The site on the P27 family phage terminase small subunit posed a problem of mixed chemistry: an extended N-terminal segment with exposed backbone groups lay beside a helix end and loop in which acidic and hydrophobic side chains were interspersed. A binder had to cover this surface while compensating its polar groups for the water they lost. All structures and outcomes were computed rather than measured, with each substitution judged by how a structure prediction model rated the interface.

Target sequence: MKTKASQLSDHKIPRHLTAKTRKFCARILEDFDLERHHFEILCRTAEAMDRADAARDLVSKDGLTVVDRYGTPKAHPAVAIERDARTAVLRGLRELGLDVDTSETPRAPRTRDYGRRAA

Starting 94-residue minibinder: HPALRARFVVVGERREDGGPPTMTVRREPLDRPHPRPAPRLDFEVEPTADGLTFTVEDRRGNRAVRTVTAAYVRVRVNVYDDGTIRLEPEVLPQ

This is the structural model for those sequences.
């Protein structure tokens, strides 16, 4: 007869993350055994993902520039927020080594699996 | 060529009463200052007529199998960033 062993983890995904980002975290926790410091990096990365999405949505709504009360065009404040949050996501994923696809299916861009070109 | 992500040591021993083999698993530290998370792995050892078969599989279907004609075996499990799993067995003295 066989003898089996599996690794287990008991991390709790923060409730303040969006549903999309909680699903991302759940997938990572399903596939990887994270130590405490790895889990903290994942949580901060997830928060940056949500911030980047929120900032992008504001820019998409308002455009890259806004007009101040004097009629002068200025960069939308969310442009810098999105850039910084996107950089934080990429650094977090690289720090965890999660930019490598471990399946045998075709690979998508390193930061997210959107499928090839269409997804 | 992918970098080594994690290493485990599995020790399996065939039982004389024909019951399930004994197995211990531990993660072996790497000589690196910043260990990366290991993929979740399933470990399995099964007796054969003259030894043991070790199976290691991750949740993405990456898998390695090794059969050793011995009753008491230590297997070093090397897991790489691309999901490759390699098994390096060593027969132990009784």
């Amino acid at each position: 007869m066989k003898t089996k062993a599996s690794q287990l983890s008991d991390h709790k995904i923060p409730r303040h993350l969006t549903a999309k980002t909680r699903k991302f975290c759940a997938r990572i926790l399903e596939d990887f055994d994270l130590e405490r410091h790895h889990f903290e990096i994942l949580c901060r990365t997830a928060e940056a993902m949500d911030r980047a999405d929120a900032a992008r949505d504001l820019v998409s709504k308002d455009g890259l520039t806004v007009v101040d009360r004097y009629g002068t065009p200025k960069a939308h404040p969310a442009v810098a927020i999105e850039r910084d949050a996107r950089t934080a996501v990429l650094r977090g994923l690289r720090e965890l080594g999660l930019d490598v696809d471990t399946s045998e299916t075709p690979r998508a861009p390193r930061t997210r699996d959107y499928g090839r070109r269409a997804a | 060529h992918p970098a080594l992500r994690a290493r485990f040591v599995v020790v399996g021993e065939r039982r004389e009463d024909g019951g399930p083999p004994t197995m211990t698993v531990r993660r072996e530290p790497l000589d690196r200052p910043h260990p990366r998370p290991a993929p979740r792995l399933d470990f399995e050892v099964e007796p054969t007529a003259d030894g043991l078969t070790f199976t290691v599989e991750d949740r993405r279907g990456n898998r390695a199998v090794r059969t050793v004609t011995a009753a008491y075996v230590r297997v070093r499990v090397n897991v790489y960033d691309d999901g490759t799993i390699r098994l390096e067995p060593e027969v132990l003295p009784q």

Each mutant was made from, and compared with, the best design so far, called the parent. Residues belong to the binder unless identified as the target's.

F43W enlarged a strand residue that paired through its backbone with target A5. Predicted affinity was essentially unchanged. The tryptophan kept the pairing and also leaned against target A5, but contacts with target S6 and Q7 were lost elsewhere, possibly offsetting the added surface.

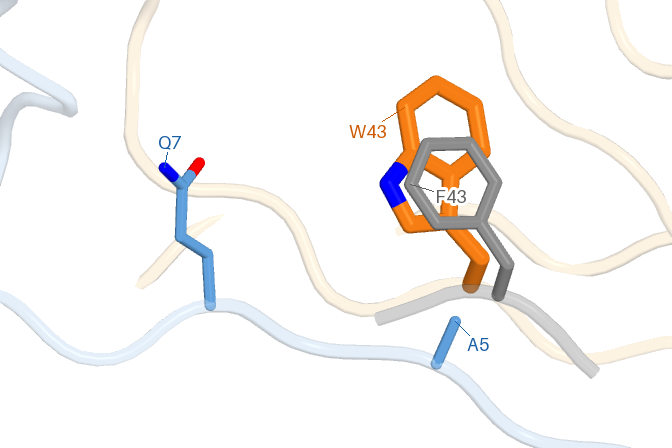
F43W is shown with target A5 and Q7, with the old side chain in gray, the new one in orange and target residues in blue. The close-ups each come from a single predicted structure, whose polar contacts are dashed; the text follows the consensus of the predictions, so the two can differ.

In A38K+R40Y+V45A+D82N, the most connected residue replaced was R40, which hydrogen-bonded to target S9 and the backbone of target Q7, L29, D31 and F32. A38 and V45 paired with the backbone of target D33 and T3, respectively, and D82 grazed target D101 and T102. The mutant ranked level with the parent. In a shifted pose, Y40 bonded only to the backbone of target E30, while A45 kept its strand pairing. K38 took over the bonds to target L29 and D31, suggesting that a nearby lysine could partly stand in for the arginine.

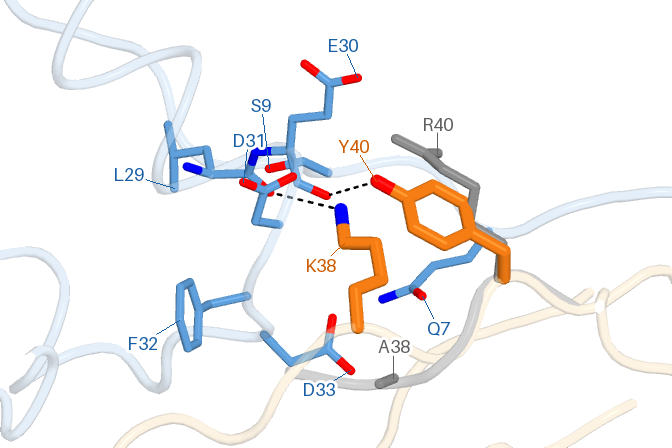
R40Y and A38K are shown with target Q7, S9 and L29 to D33, with the old binder laid onto the new pose.

E44D shortened a strand side chain that formed a salt bridge with target K2 and lay against target K4. The ranking hardly moved. D44 still touched target K2 but no longer formed the bridge, so that ion pair probably contributed little.

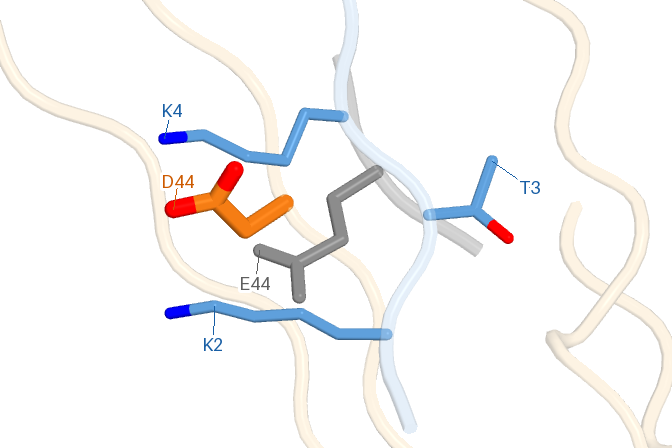
E44D is shown with target K2, T3 and K4.

D81E lengthened an acidic loop residue resting on target V100. Predicted affinity stayed about the same. E81 made no lasting contact, while F43 gained one with target A5, and the original loop contact appeared dispensable.

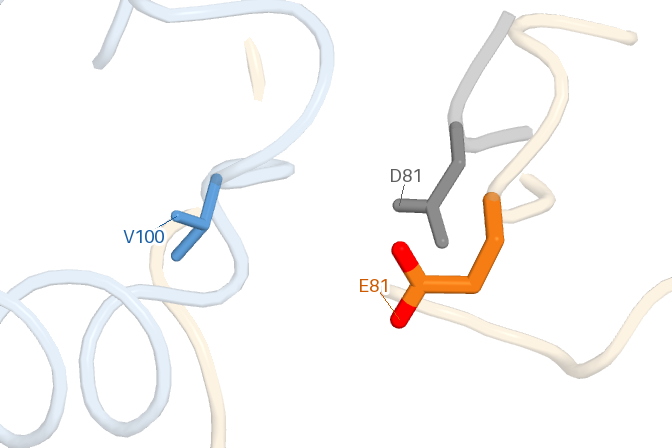
D81E is shown with target V100.

P37Y+R40L replaced both the hydrogen-bonding arginine and a loop proline nestled among target F32, L34, H38 and L96. This mutant ranked lower and could not be placed reliably on the target. Leucine has no side-chain donors, and tyrosine may have been too large for the proline's site, but the two effects were not separable.

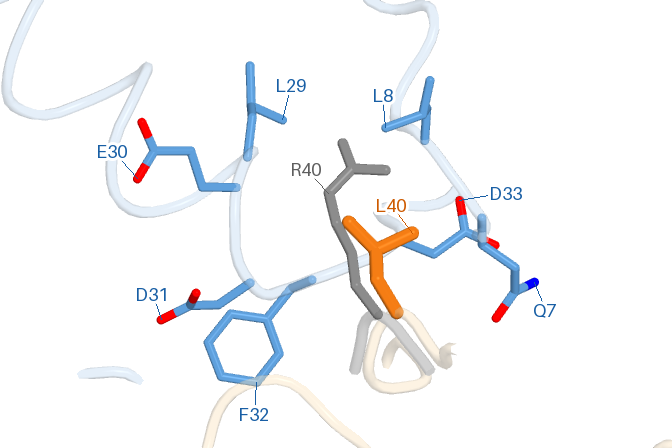
R40L is shown with target Q7, L8 and L29 to D33.

M23V+P47E altered a strand methionine lying across target T3, K4 and A5, and a proline that just reached target M1. No appreciable change in affinity was predicted. The pose shifted, and V23 touched only target T3. However, E47, which has the backbone NH that proline lacks, paired with target M1, and R27 formed a salt bridge with target D33. Gains and losses may have balanced.

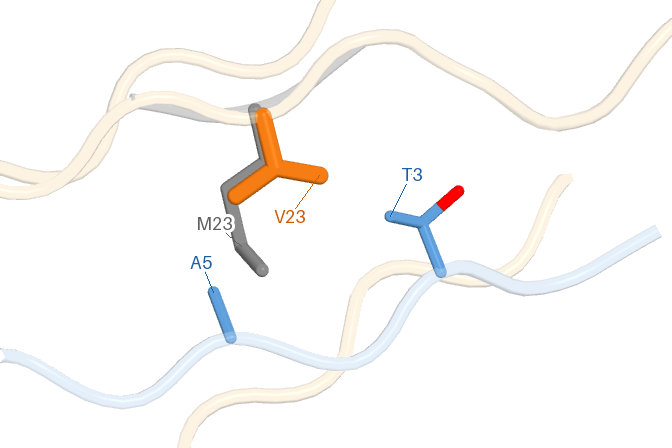
M23V is shown with target T3 and A5, with the old binder laid onto the new pose.

G12V added a side chain at a first-strand position with no persistent target contact. It ranked alongside the parent. The valine also stayed clear of the target, and R40 lost its bond to target S9 at no evident cost.

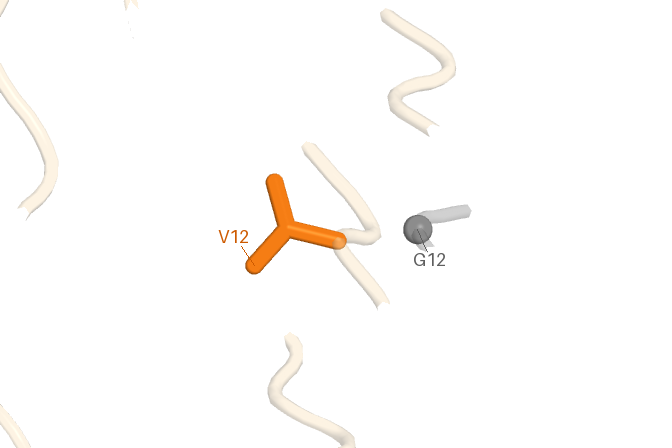
G12V is shown, with no target residue near enough to draw.

R40Y+L41D+E46Q+N62L changed the loop arginine, its neighbour whose backbone bonded to target Q7, a glutamate paired with target K2, and a noncontacting asparagine. Predicted affinity was lower, and no dependable binding mode emerged. Unlike the earlier R40Y mutant, this one supplied no replacement lysine and added a carboxylate near the acidic target loop, which may explain the difference.

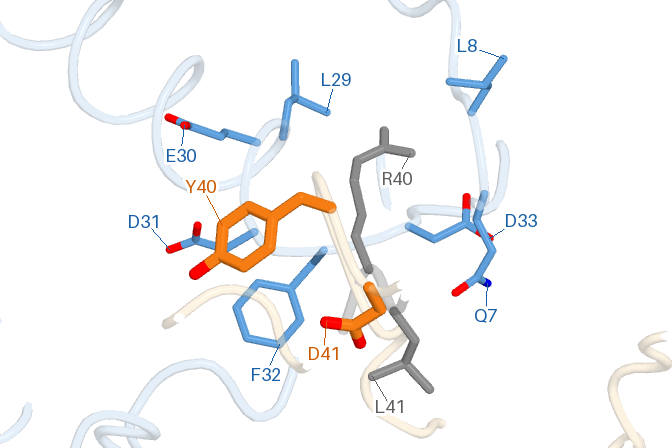
R40Y and L41D are shown on the parent's pose with target Q7, L8 and L29 to D33.

N78D+D81P altered a strand residue outside the interface and the aspartate touching target V100. The ranking was much the same. P81 brushed target T105 and P106 in a shifted pose that lacked hydrogen bonds to target S9, H38 and G97. Position 81 again seemed tolerant.

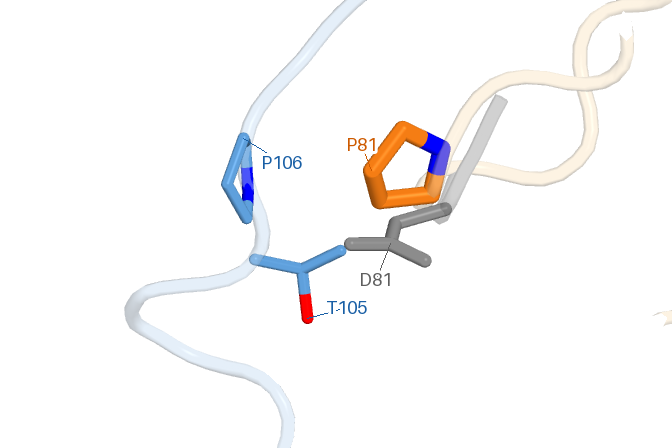
D81P is shown with target T105 and P106, with the old binder laid onto the new pose.

M23Y+R40F put aromatic rings in place of the methionine covering target T3 to A5 and the arginine bonded to the target's helix end. Predicted affinity was far lower, and the binder's placement was uncertain. Phenylalanine cannot donate side-chain hydrogen bonds, and a rigid tyrosine may have fitted poorly against the target strand; either could have been responsible.

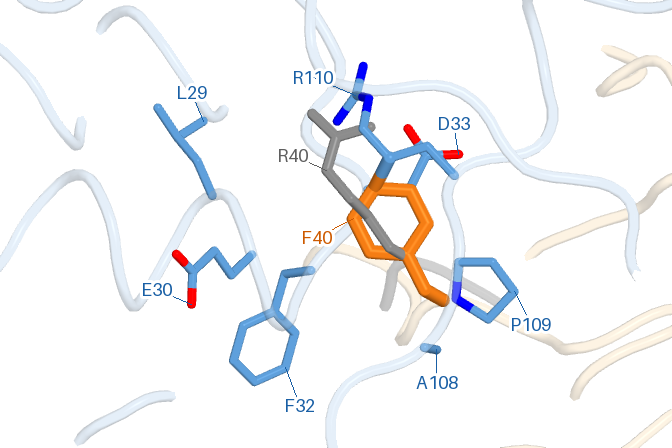
R40F is shown with target L29, E30, F32, D33 and A108 to R110.

D82I made a loop residue hydrophobic where it had only skimmed target D101 and T102. The substitution was expected to enhance affinity, and this mutant became the parent. I82 itself made no stable contact. Elsewhere, R27 gained a salt bridge with target D33, and R40 exchanged contacts with target S9 and D33 for packing against target Q7. Removing a negative charge near an acidic stretch of the target may have helped indirectly.

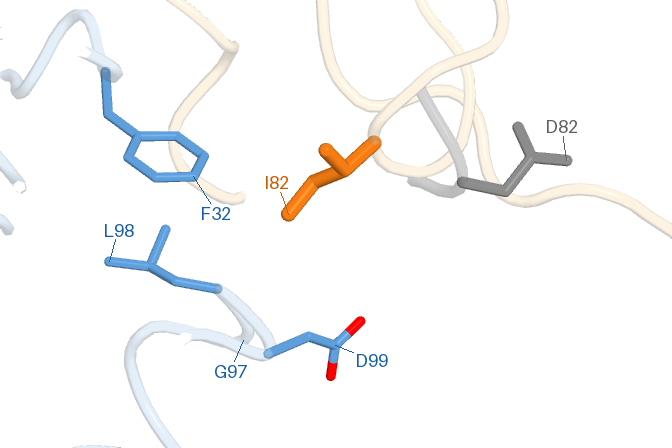
D82I is shown with target F32, G97, L98 and D99, with the old binder laid onto the new pose.

R40K+E46W exchanged the arginine bonded to the backbone of target Q7, L29, D31 and F32, and the glutamate bridged to target K2. The mutant ranked higher, and both substitutions were carried forward. K40 kept the bonds to target L29 and D31 and lay along target E30 to D33, while W46 rested against target K2 without a salt bridge. Lysine plausibly suited the acidic surroundings and the free carbonyls of a helix end, although neither substitution was tested alone.

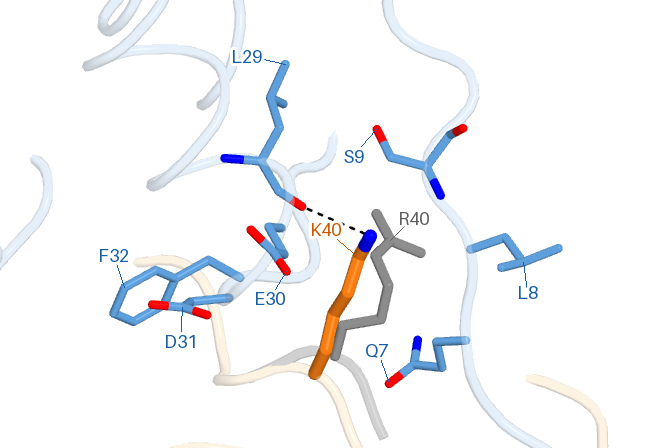
R40K is shown with target Q7 to S9 and L29 to F32.

K40T shortened and neutralized that lysine, which touched target Q7 and L29 to D33. Predicted affinity was lower. T40 hydrogen-bonded to the backbone of target E30, D31 and F32, but its packing was confined to target D31. In this background, the new bonds apparently did not repay the lost reach and charge.

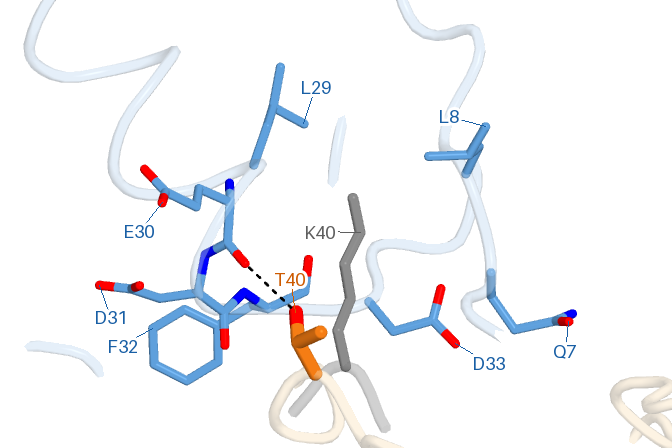
K40T is shown with target Q7, L8 and L29 to D33.

P33I+A38S+F43W+E57M replaced a proline on the fringe of target E35 and H37, the backbone partners of target D33 and A5, and a noncontacting glutamate. The combination was expected to reduce affinity. S38 and W43 retained their backbone pairing, but I33 made no lasting contact and the pose shifted. R5 gained bonds to target L96 and G97, while R27 and H34 lost contacts with target E35 and H38, respectively. Because F43W alone had been neutral in the starting design, loosening of the loop at position 33 was one possible cause.

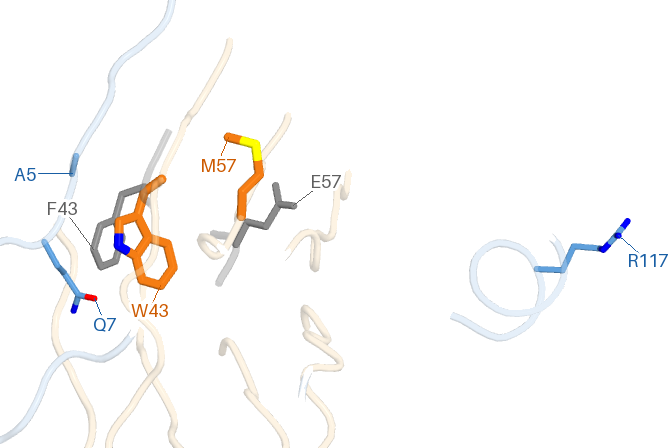
F43W and E57M are shown with target A5, Q7 and R117.

K40T+T84S removed the lysine lying along target E30 to D33 and trimmed a strand threonine outside the interface. This mutant ranked far lower. T40 again bonded to the target backbone and S84 made no contact, while R36 lost its contact with target L96 and L41 its bond to target Q7. These modest changes did not readily explain the size of the drop.

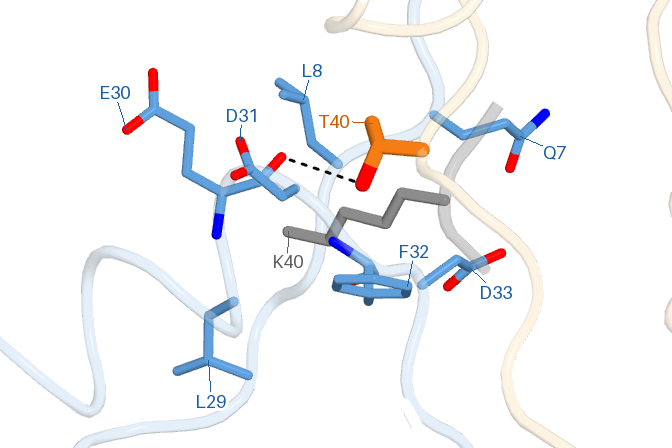
K40T is shown beside target Q7, L8 and L29 to D33.

G61W placed the largest side chain at a strand glycine in marginal contact with target R110. It was expected to reduce affinity sharply, and the complex could not be modelled with confidence. Glycine permits tight spacing and unusual backbone angles, so tryptophan may have distorted the binder or obstructed the target.

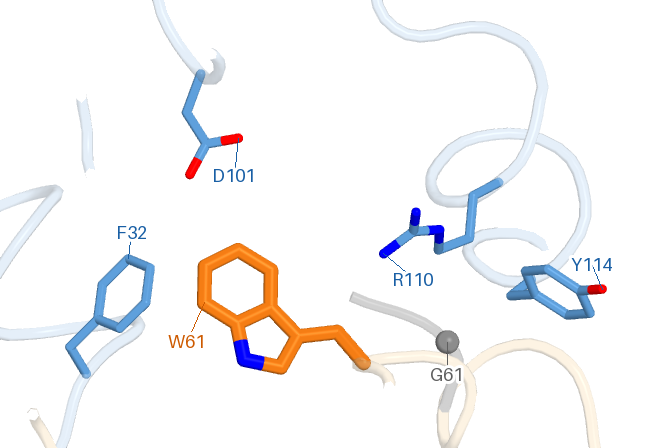
G61W is shown on the parent's pose with target F32, D101, R110 and Y114.

R32P+K40T+W46E+T84S changed two noncontacting residues, R32 and T84, along with the lysine at the target's helix end and the tryptophan on target K2. Predicted affinity was higher, and the mutant became the parent. T40 bonded to the backbone of target E30, D31 and F32, and the restored E46 touched target K2. P32 and S84 stayed off the target, but P33 settled against target H37 and F8 against target D33, while R27 lost its salt bridge with target E35. Since K40T+T84S had ranked far lower, R32P and W46E, singly or together, accounted for the reversal. A second proline may have stiffened the loop in a favourable shape.

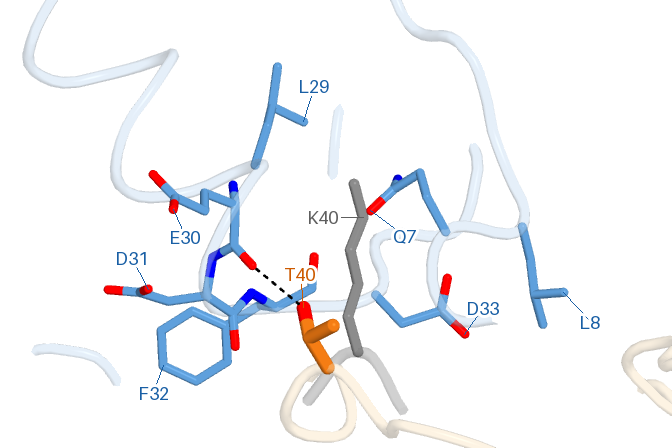
K40T is shown among target Q7, L8 and L29 to D33.

E46Q removed the charge from the strand residue touching target K2. Predicted affinity was little changed. Q46 made the same contact, suggesting that a negative charge was not needed there.

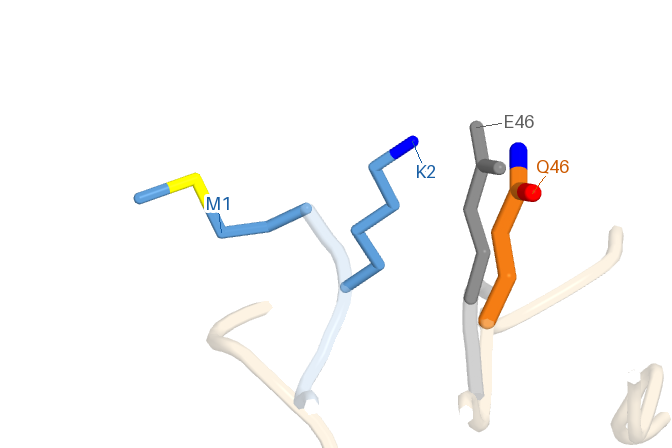
E46Q is shown with target M1 and K2.

M23Y+P33T replaced the methionine spanning target T3 to A5 and the proline against target H37. The mutant ranked far lower, with no well-defined placement. Each position had now been changed in two lower-ranking combinations, M23Y both times in the first case. This was consistent with crowding at the target strand or a slacker loop, but isolated neither.

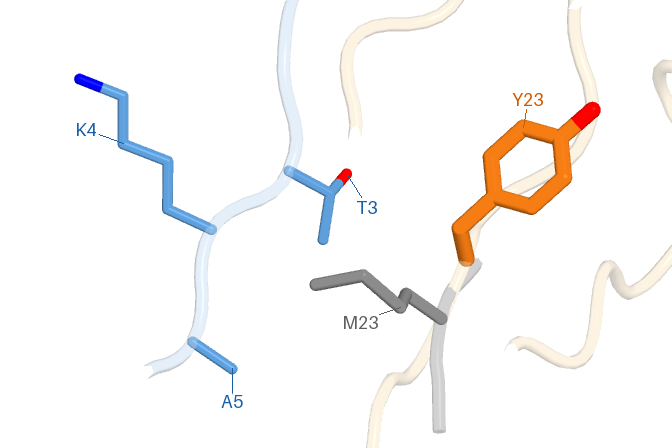
M23Y is shown on the parent's pose with target T3, K4 and A5.

The best design overall carried R32P+R40T+D82I+T84S relative to the start. It ranked far higher than the starting design, and its interface was predicted with confidence.

Final sequence: HPALRARFVVVGERREDGGPPTMTVRREPLDPPHPRPAPTLDFEVEPTADGLTFTVEDRRGNRAVRTVTAAYVRVRVNVYDIGSIRLEPEVLPQ

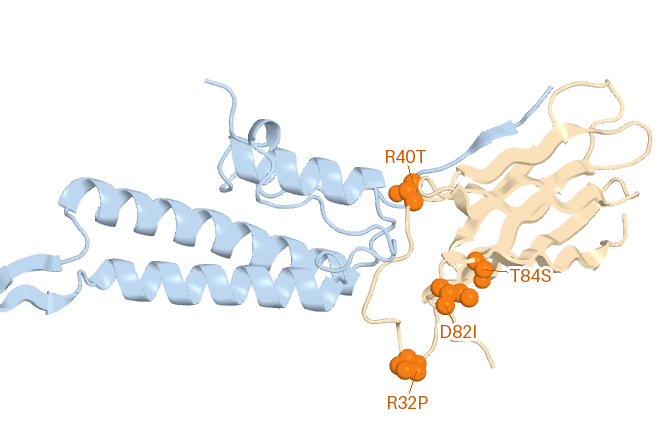
The final complex is shown with the target in pale blue, the binder in pale orange and side chains differing from the start as orange spheres.

Overall, the predictions favoured a binder that paired a strand with the target's N-terminal segment and laid a proline-rich loop across the neighbouring helix ends. Positions 43 and 45 held target A5 and T3 through the backbone and tolerated other hydrophobic side chains, while salt bridges from positions 44 and 46 appeared optional. Position 23 covered that segment with methionine, and valine was tolerated in one combination. In the loop, P37 sat among target F32, L34, H38 and L96, P33 met target H37, and A38 paired with target D33, whose charge was matched by R27.

At position 40, the predictions favoured a hydrogen-bond donor for the backbone of target L29 to F32: arginine, lysine or, only alongside P32 and E46, threonine. Isoleucine was preferred to aspartate at position 82. They disfavoured tryptophan at position 61 and, on the evidence of combined substitutions only, tyrosine at position 23, leucine or phenylalanine at position 40, aspartate at position 41, and loss of P33 or P37.